# Reading a minibinder's interface with a transcription factor

An arginine stands on a strand of this target, a transcription factor, bringing positive charge to a patch of leucine and isoleucine side chains. A 92-residue minibinder meets the site by pairing its first strand with a target strand and laying a helix alongside. Every structure and binding effect described here is computed rather than measured.

Target sequence: MTFNKGFYCPTCGPIPKSKKRTIKKVRYDTCPGCGEIVTPWERPLNERAGRCQNCGGASFTLAIVKHHLLRCCKQCKQVYDVDAEKVIRKGEKEHEYQTVV

Starting binder: GPPIYILEIDRDSENRFTIRGRFETPRHTYRITVRARREYNPKKGGLPIWIVNVRLEVGGRVHRFTFRVEASPDDIERAISRIIVALLERYQ

Each candidate makes changes to the template, the best binder so far.

## Glutamate 8 to aspartate, threonine 25 to aspartate, serine 81 to alanine

How does this candidate fare against the template? It is predicted to fare worse. The shorter strand residue Asp8 keeps its hydrogen bond to target Thr61 and salt bridge to target Lys74. On the helix, Ala81 still touches target Ile64 and Leu69, while position 25 stays outside the interface. Binder Ile19 loses target Leu62, but no single change can be blamed.

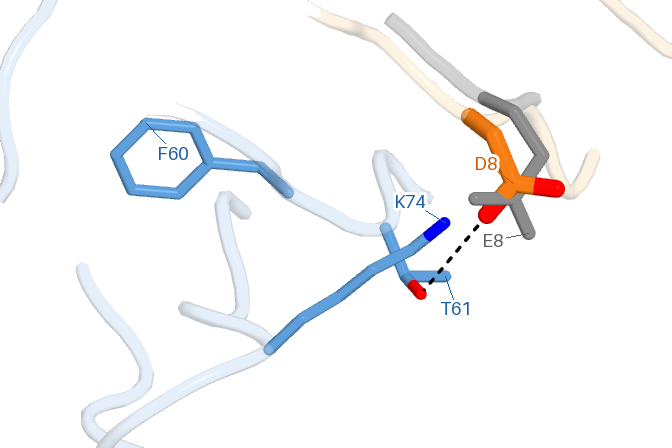
Glutamate 8 to aspartate, with the old side chain gray, the new one orange, and target Phe60, Thr61 and Lys74 blue. In every panel, a dashed line is a polar contact in that particular model; some don't hold up in repeat predictions, and the text doesn't count them.

## Aspartate 74 to leucine, glutamate 77 to proline, arginine 82 to lysine

What happens to binding here? It likely falls sharply, and no reliable complex emerges. In the template, Asp74 grazes target Ala49, while helix residues Glu77 and Arg82 form salt bridges with target Arg71 and Asp83. Proline removes a charge and may distort the helix.

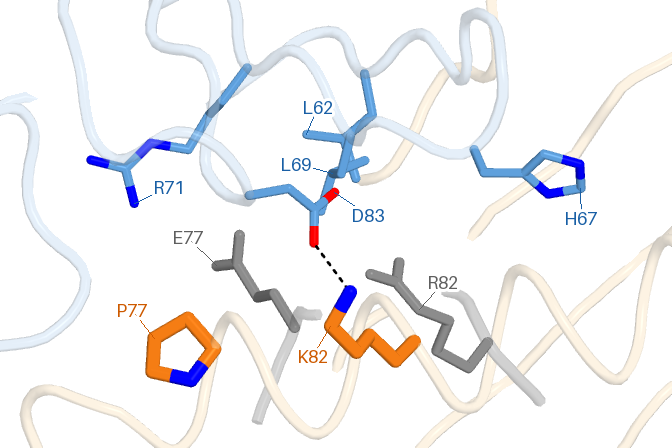
Glutamate 77 to proline and arginine 82 to lysine, near target Arg71 and Asp83.

## Glutamate 8 to tyrosine, arginine 11 to lysine, glutamate 77 to lysine

Does binding become more favorable or less? Much less, by prediction, with no dependable placement. Loop position 11 stays positive, but the binder loses the acids that paired with target Lys74 and Arg71, and its new Lys77 may repel that arginine.

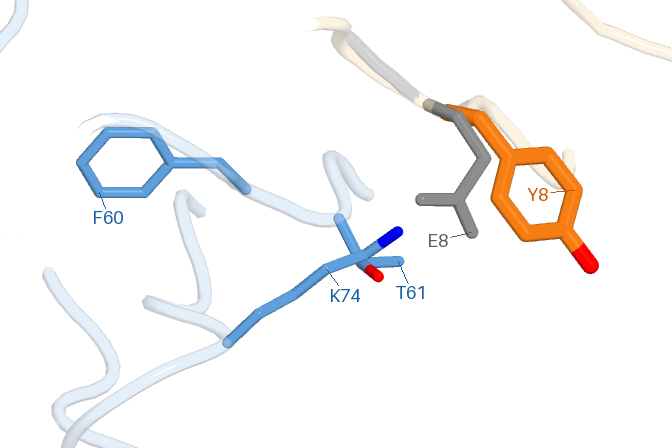
Glutamate 8 to tyrosine, overlaid on the template's pose beside target Thr61 and Lys74.

## Leucine 7 to asparagine, arginine 11 to glutamine, arginine 82 to tyrosine

Tighter or looser? Far looser, as modelled, and the binder's position is uncertain. Leu7 lay against target Ile64, a greasy surface that polar asparagine probably suits poorly. The arginines that met target Gly50 and Asp83 also go, so the cause stays open.

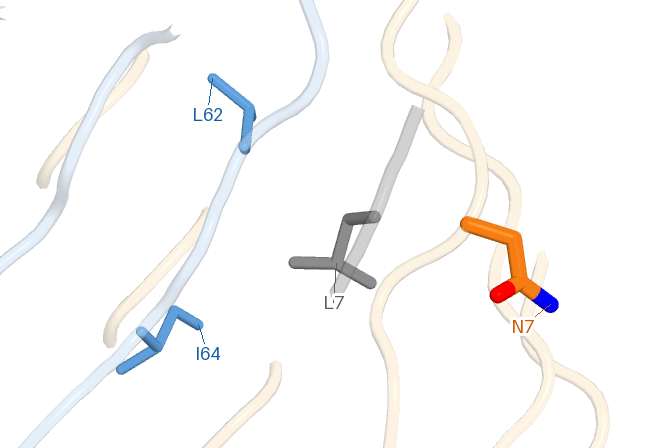
Leucine 7 to asparagine, overlaid on the template's pose beside target Leu62 and Ile64.

## Isoleucine 9 to leucine

How does this isomer fare? Far better in the prediction, so it becomes the template. Like isoleucine, Leu9 hydrogen-bonds to the backbone of target Phe60 and rests against that residue and target Leu62. Nearby, binder Arg11 gains a hydrogen bond to target Gly50 and contact with target Ala58, while binder Arg78 leaves target Val82. Moving the side chain's branch may help the adjoining loop settle in this particular design.

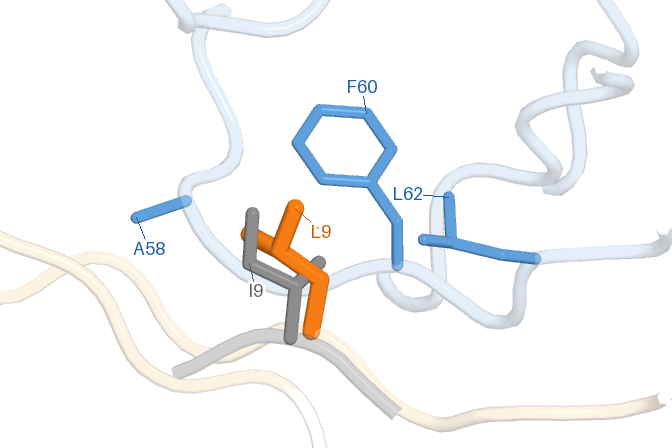
Isoleucine 9 to leucine, with target Ala58, Phe60 and Leu62.

## Leucine 7 to alanine

What does a smaller side chain do to binding? A steep drop is expected. Ala7 keeps the backbone hydrogen bond with target Leu62 but loses the packing against target Leu62 and Ile64. Strand pairing apparently needs the support of buried nonpolar surface.

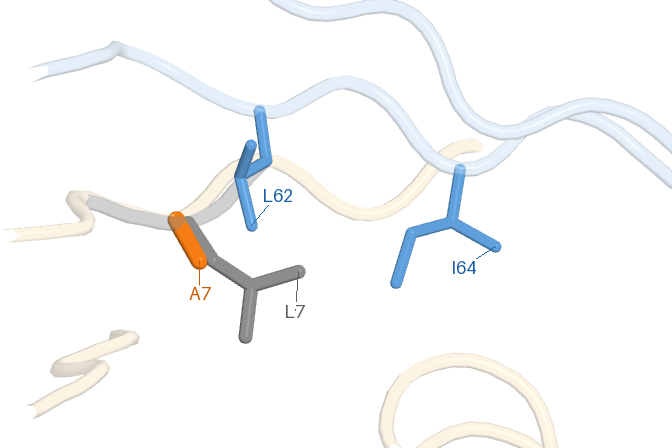
Leucine 7 to alanine, with target Leu62 and Ile64.

## Tyrosine 5 to methionine, glutamate 14 to phenylalanine, arginine 78 to lysine

How is the computed favorability of binding affected? It goes far down. Met5 still touches target Ile64 but loses their backbone hydrogen bond. In the loop, Phe14 trades a hydrogen bond with target Asn4 for contact with target Pro14, and on the helix Lys78 adds target Val82. The lost hydrogen bonds may outweigh the new packing.

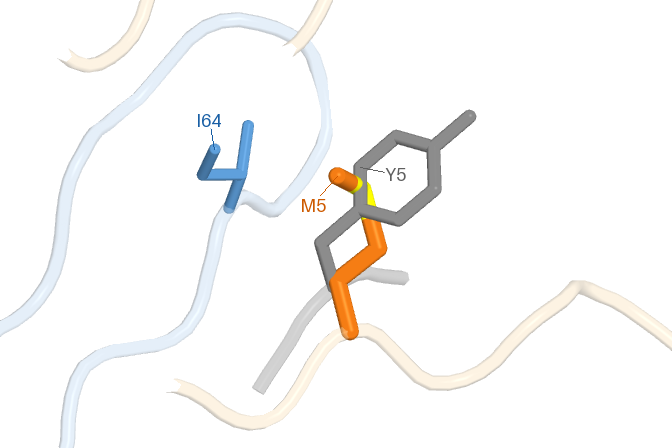
Tyrosine 5 to methionine beside target Ile64, with the old binder overlaid on the new pose.

## Leucine 9 to isoleucine, threonine 18 to valine, aspartate 74 to tyrosine

Is binding tighter or looser? It is predicted to be tighter, and all three changes enter the template. Where Asp74 had no lasting contact, the loop's Tyr74 lies against target Thr2, Arg48 and Ala49 and hydrogen-bonds to the backbone of target Glu47. Val18 makes no steady contact, and with Ile9 restored, binder Arg11 gives up its recent gains. Tyrosine's broad ring and polar tip offer a plausible explanation, though that change is not tested alone.

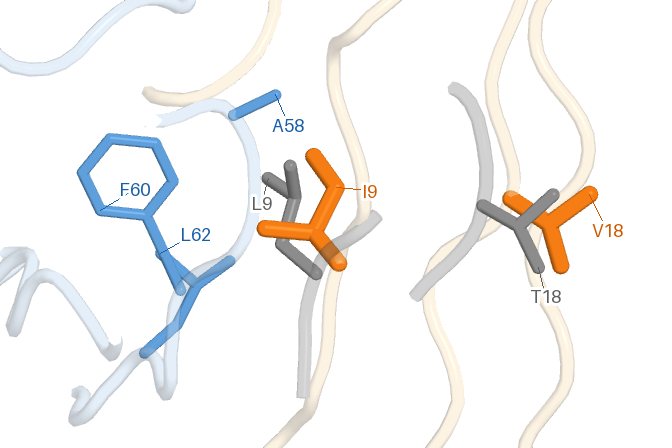
Leucine 9 to isoleucine and threonine 18 to valine, with target Ala58, Phe60 and Leu62.

## Glutamate 77 to glutamine

How does the amide compare with the acid? It fares worse in the model. Glu77's salt bridge with target Arg71 disappears, and Gln77 only brushes target Gly50, Leu69 and Arg71. Since the two side chains are similar in size, charge is probably what matters.

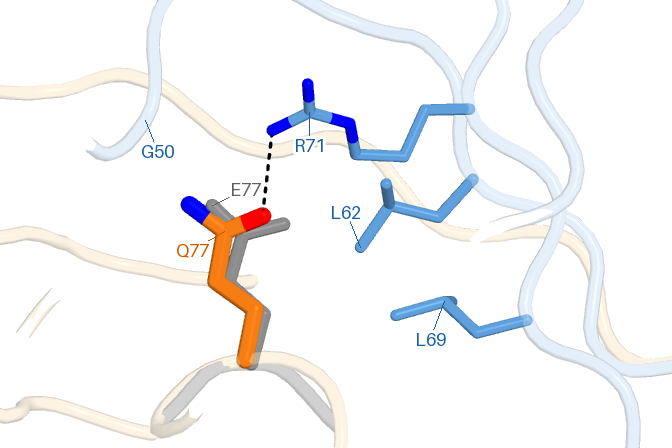
Glutamate 77 to glutamine, with target Gly50, Leu69 and Arg71.

## Arginine 11 to methionine

What happens to binding without this positive charge near target Arg71? It likely goes down a long way. Met11 touches target Gly50 and Ala58 but loses the backbone hydrogen bond to the latter, and binder Glu8 lets go of target Thr61. Arginine may help seat this stretch despite the like charge nearby.

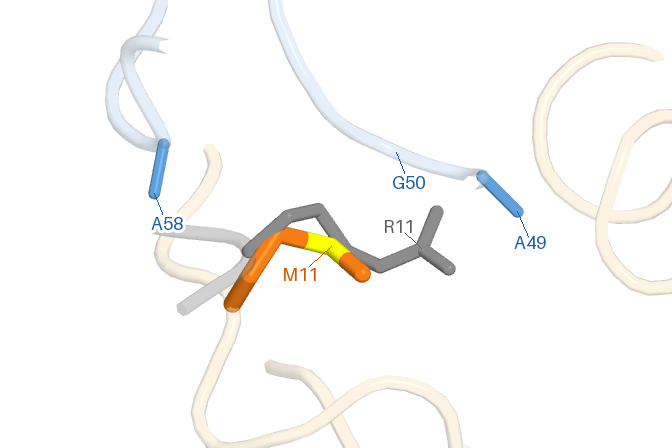
Arginine 11 to methionine, with target Ala49, Gly50 and Ala58.

## Arginine 82 to tyrosine

Does the favorability of binding shift? Hardly, by computation, so the template stays. The helix exchanges a salt bridge with target Asp83 for a hydrogen bond to it, suggesting that either polar link serves.

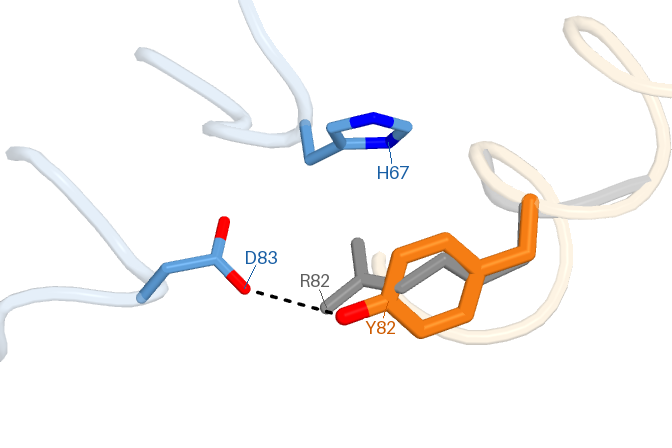
Arginine 82 to tyrosine, with target His67 and Asp83.

## Leucine 7 to phenylalanine, arginine 11 to methionine, serine 81 to glutamate

Tighter or looser with these three? Much looser is the prediction, with no trustworthy structure to inspect. Met11 is already costly alone, and Glu81 may push a charge against target Ile64 and Leu69, where the small serine sat.

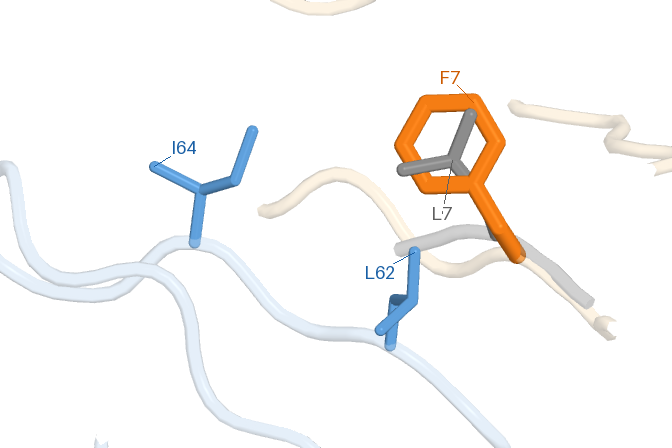
Leucine 7 to phenylalanine, with target Leu62 and Ile64.

## Leucine 7 to phenylalanine, isoleucine 9 to leucine, asparagine 53 to aspartate

How does this combination fare? Worse, as computed. Positions 7 and 9 keep their backbone hydrogen bonds, but Phe7 no longer packs against target Leu62, and binder Ile6 loses target Ala63. Position 53 stays off the interface. Binder Arg11 regains the contacts seen earlier with Leu9, so those do not guarantee an improvement.

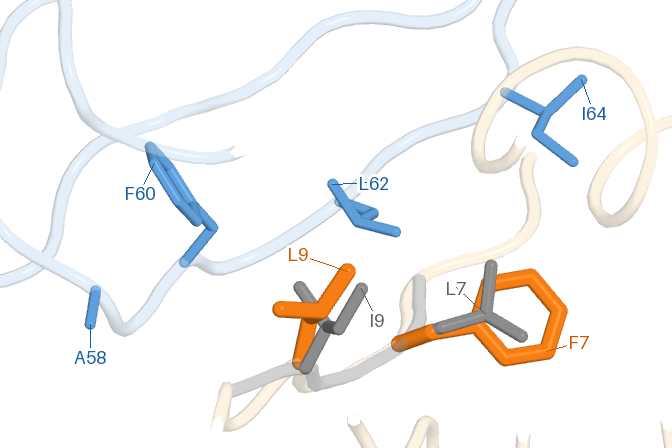
Isoleucine 9 to leucine and leucine 7 to phenylalanine, with target Phe60, Leu62 and Ile64.

## Arginine 11 to valine, aspartate 12 to leucine, glutamate 89 to methionine

Which way does binding move? It likely goes down. Val11 retains target Gly50 and the backbone bond with target Ala58. Leu12 loses aspartate's faint contacts with target Arg51 and Ala58, position 89 remains unengaged, and binder Tyr74 slips from target Arg48. These modest shifts identify no clear cause.

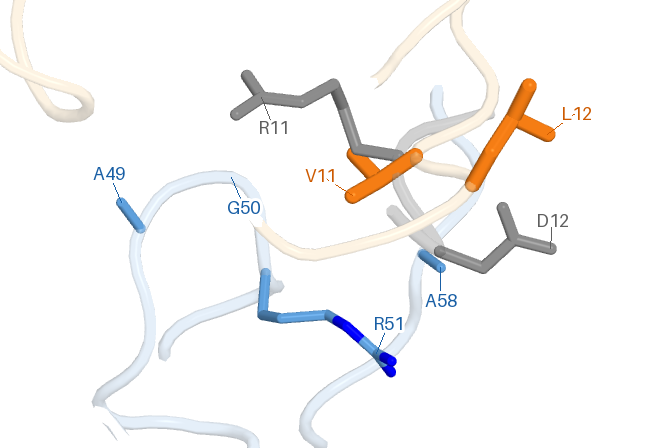
Arginine 11 to valine and aspartate 12 to leucine, with target Gly50, Arg51 and Ala58.

## Tyrosine 5 to phenylalanine, aspartate 12 to glutamate, glutamate 77 to alanine

What becomes of the predicted favorability of binding? It plunges, leaving no convincing arrangement. Phe5 keeps a ring where tyrosine met target Ile64, and Glu12 stays acidic, but Ala77 cannot form a salt bridge with target Arg71. That loss probably contributes.

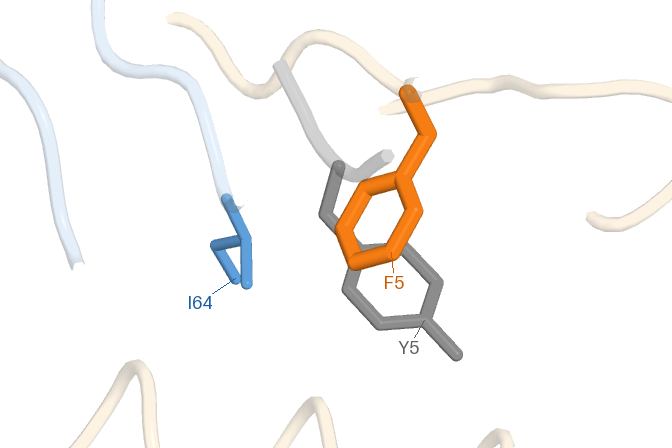
Tyrosine 5 to phenylalanine, with target Ile64.

## Proline 3 to isoleucine, arginine 11 to serine, glutamate 77 to histidine

Does the modelled grip tighten or loosen? It loosens greatly. Ile3, like proline, only skims target Ile64 through Lys66. Ser11 keeps its backbone bond but loses target Gly50. His77 touches that glycine and hydrogen-bonds to target Arg71, perhaps a poor substitute for a salt bridge.

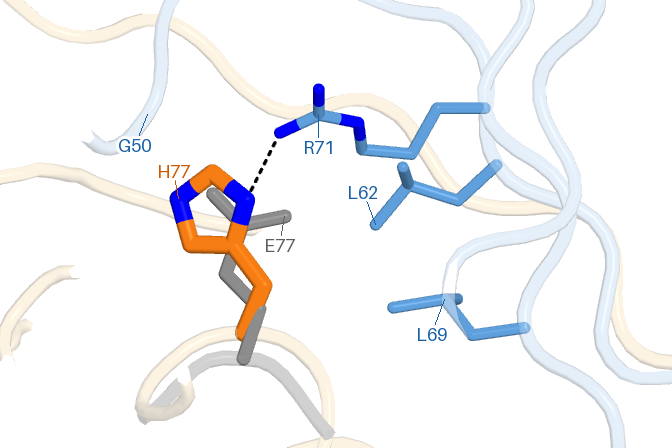
Glutamate 77 to histidine, with target Gly50, Leu69 and Arg71.

## Leucine 7 to phenylalanine

How does this change fare alone? About equally, by prediction, and the template stays. Phe7 preserves the backbone bond and the packing against target Leu62 and Ile64, although binder Tyr74 loses target Thr2. The ring alone therefore seems not to explain the earlier losses.

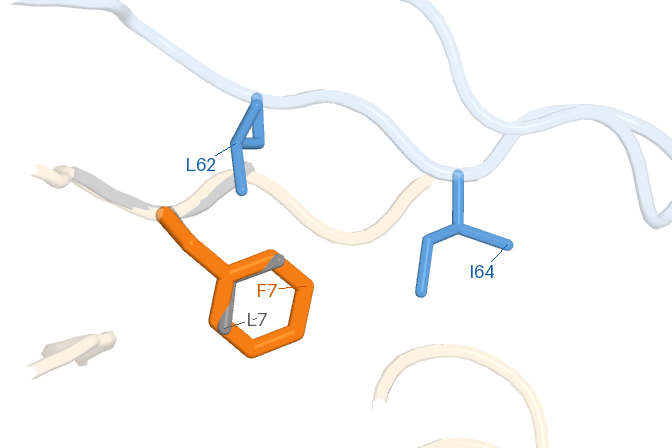
Leucine 7 to phenylalanine, beside target Leu62 and Ile64.

## What this target wants

The best design carries threonine 18 to valine and aspartate 74 to tyrosine, and is predicted to bind far better than the start.

Final binder: GPPIYILEIDRDSENRFVIRGRFETPRHTYRITVRARREYNPKKGGLPIWIVNVRLEVGGRVHRFTFRVEASPYDIERAISRIIVALLERYQ

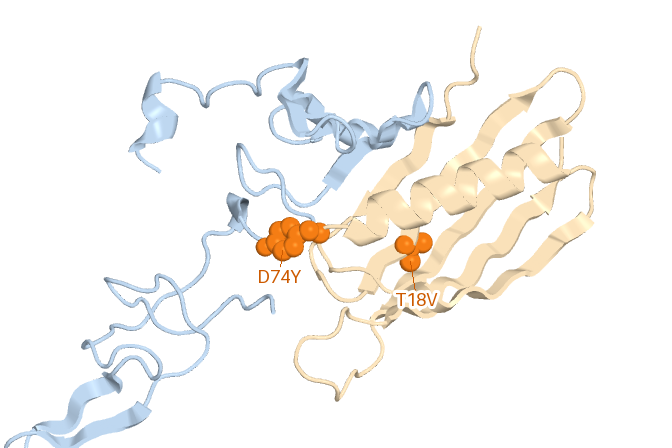
The final complex, with the target pale blue, the binder pale orange and side chains that differ from the start as orange spheres.

The predictions favor a binder strand whose positions 5, 7 and 9 pair with target Ile64, Leu62 and Phe60. Position 7 needs nonpolar bulk, from leucine or phenylalanine. At position 9, leucine helps greatly in the starting design, but its benefit alongside Tyr74 is unproven.

Around that strand, they favor arginine at binder position 11, glutamate at 77 facing target Arg71, and arginine or tyrosine at 82 facing target Asp83. Tyrosine at 74, tested only with other changes, extends the interface toward target Glu47 through Ala49.

They argue against shrinking binder position 7, replacing its Arg11 or removing the negative charge at 77. Less certainly, they also discourage a polar side chain at 7 or a large charged one at 81, beside the target's nonpolar patch.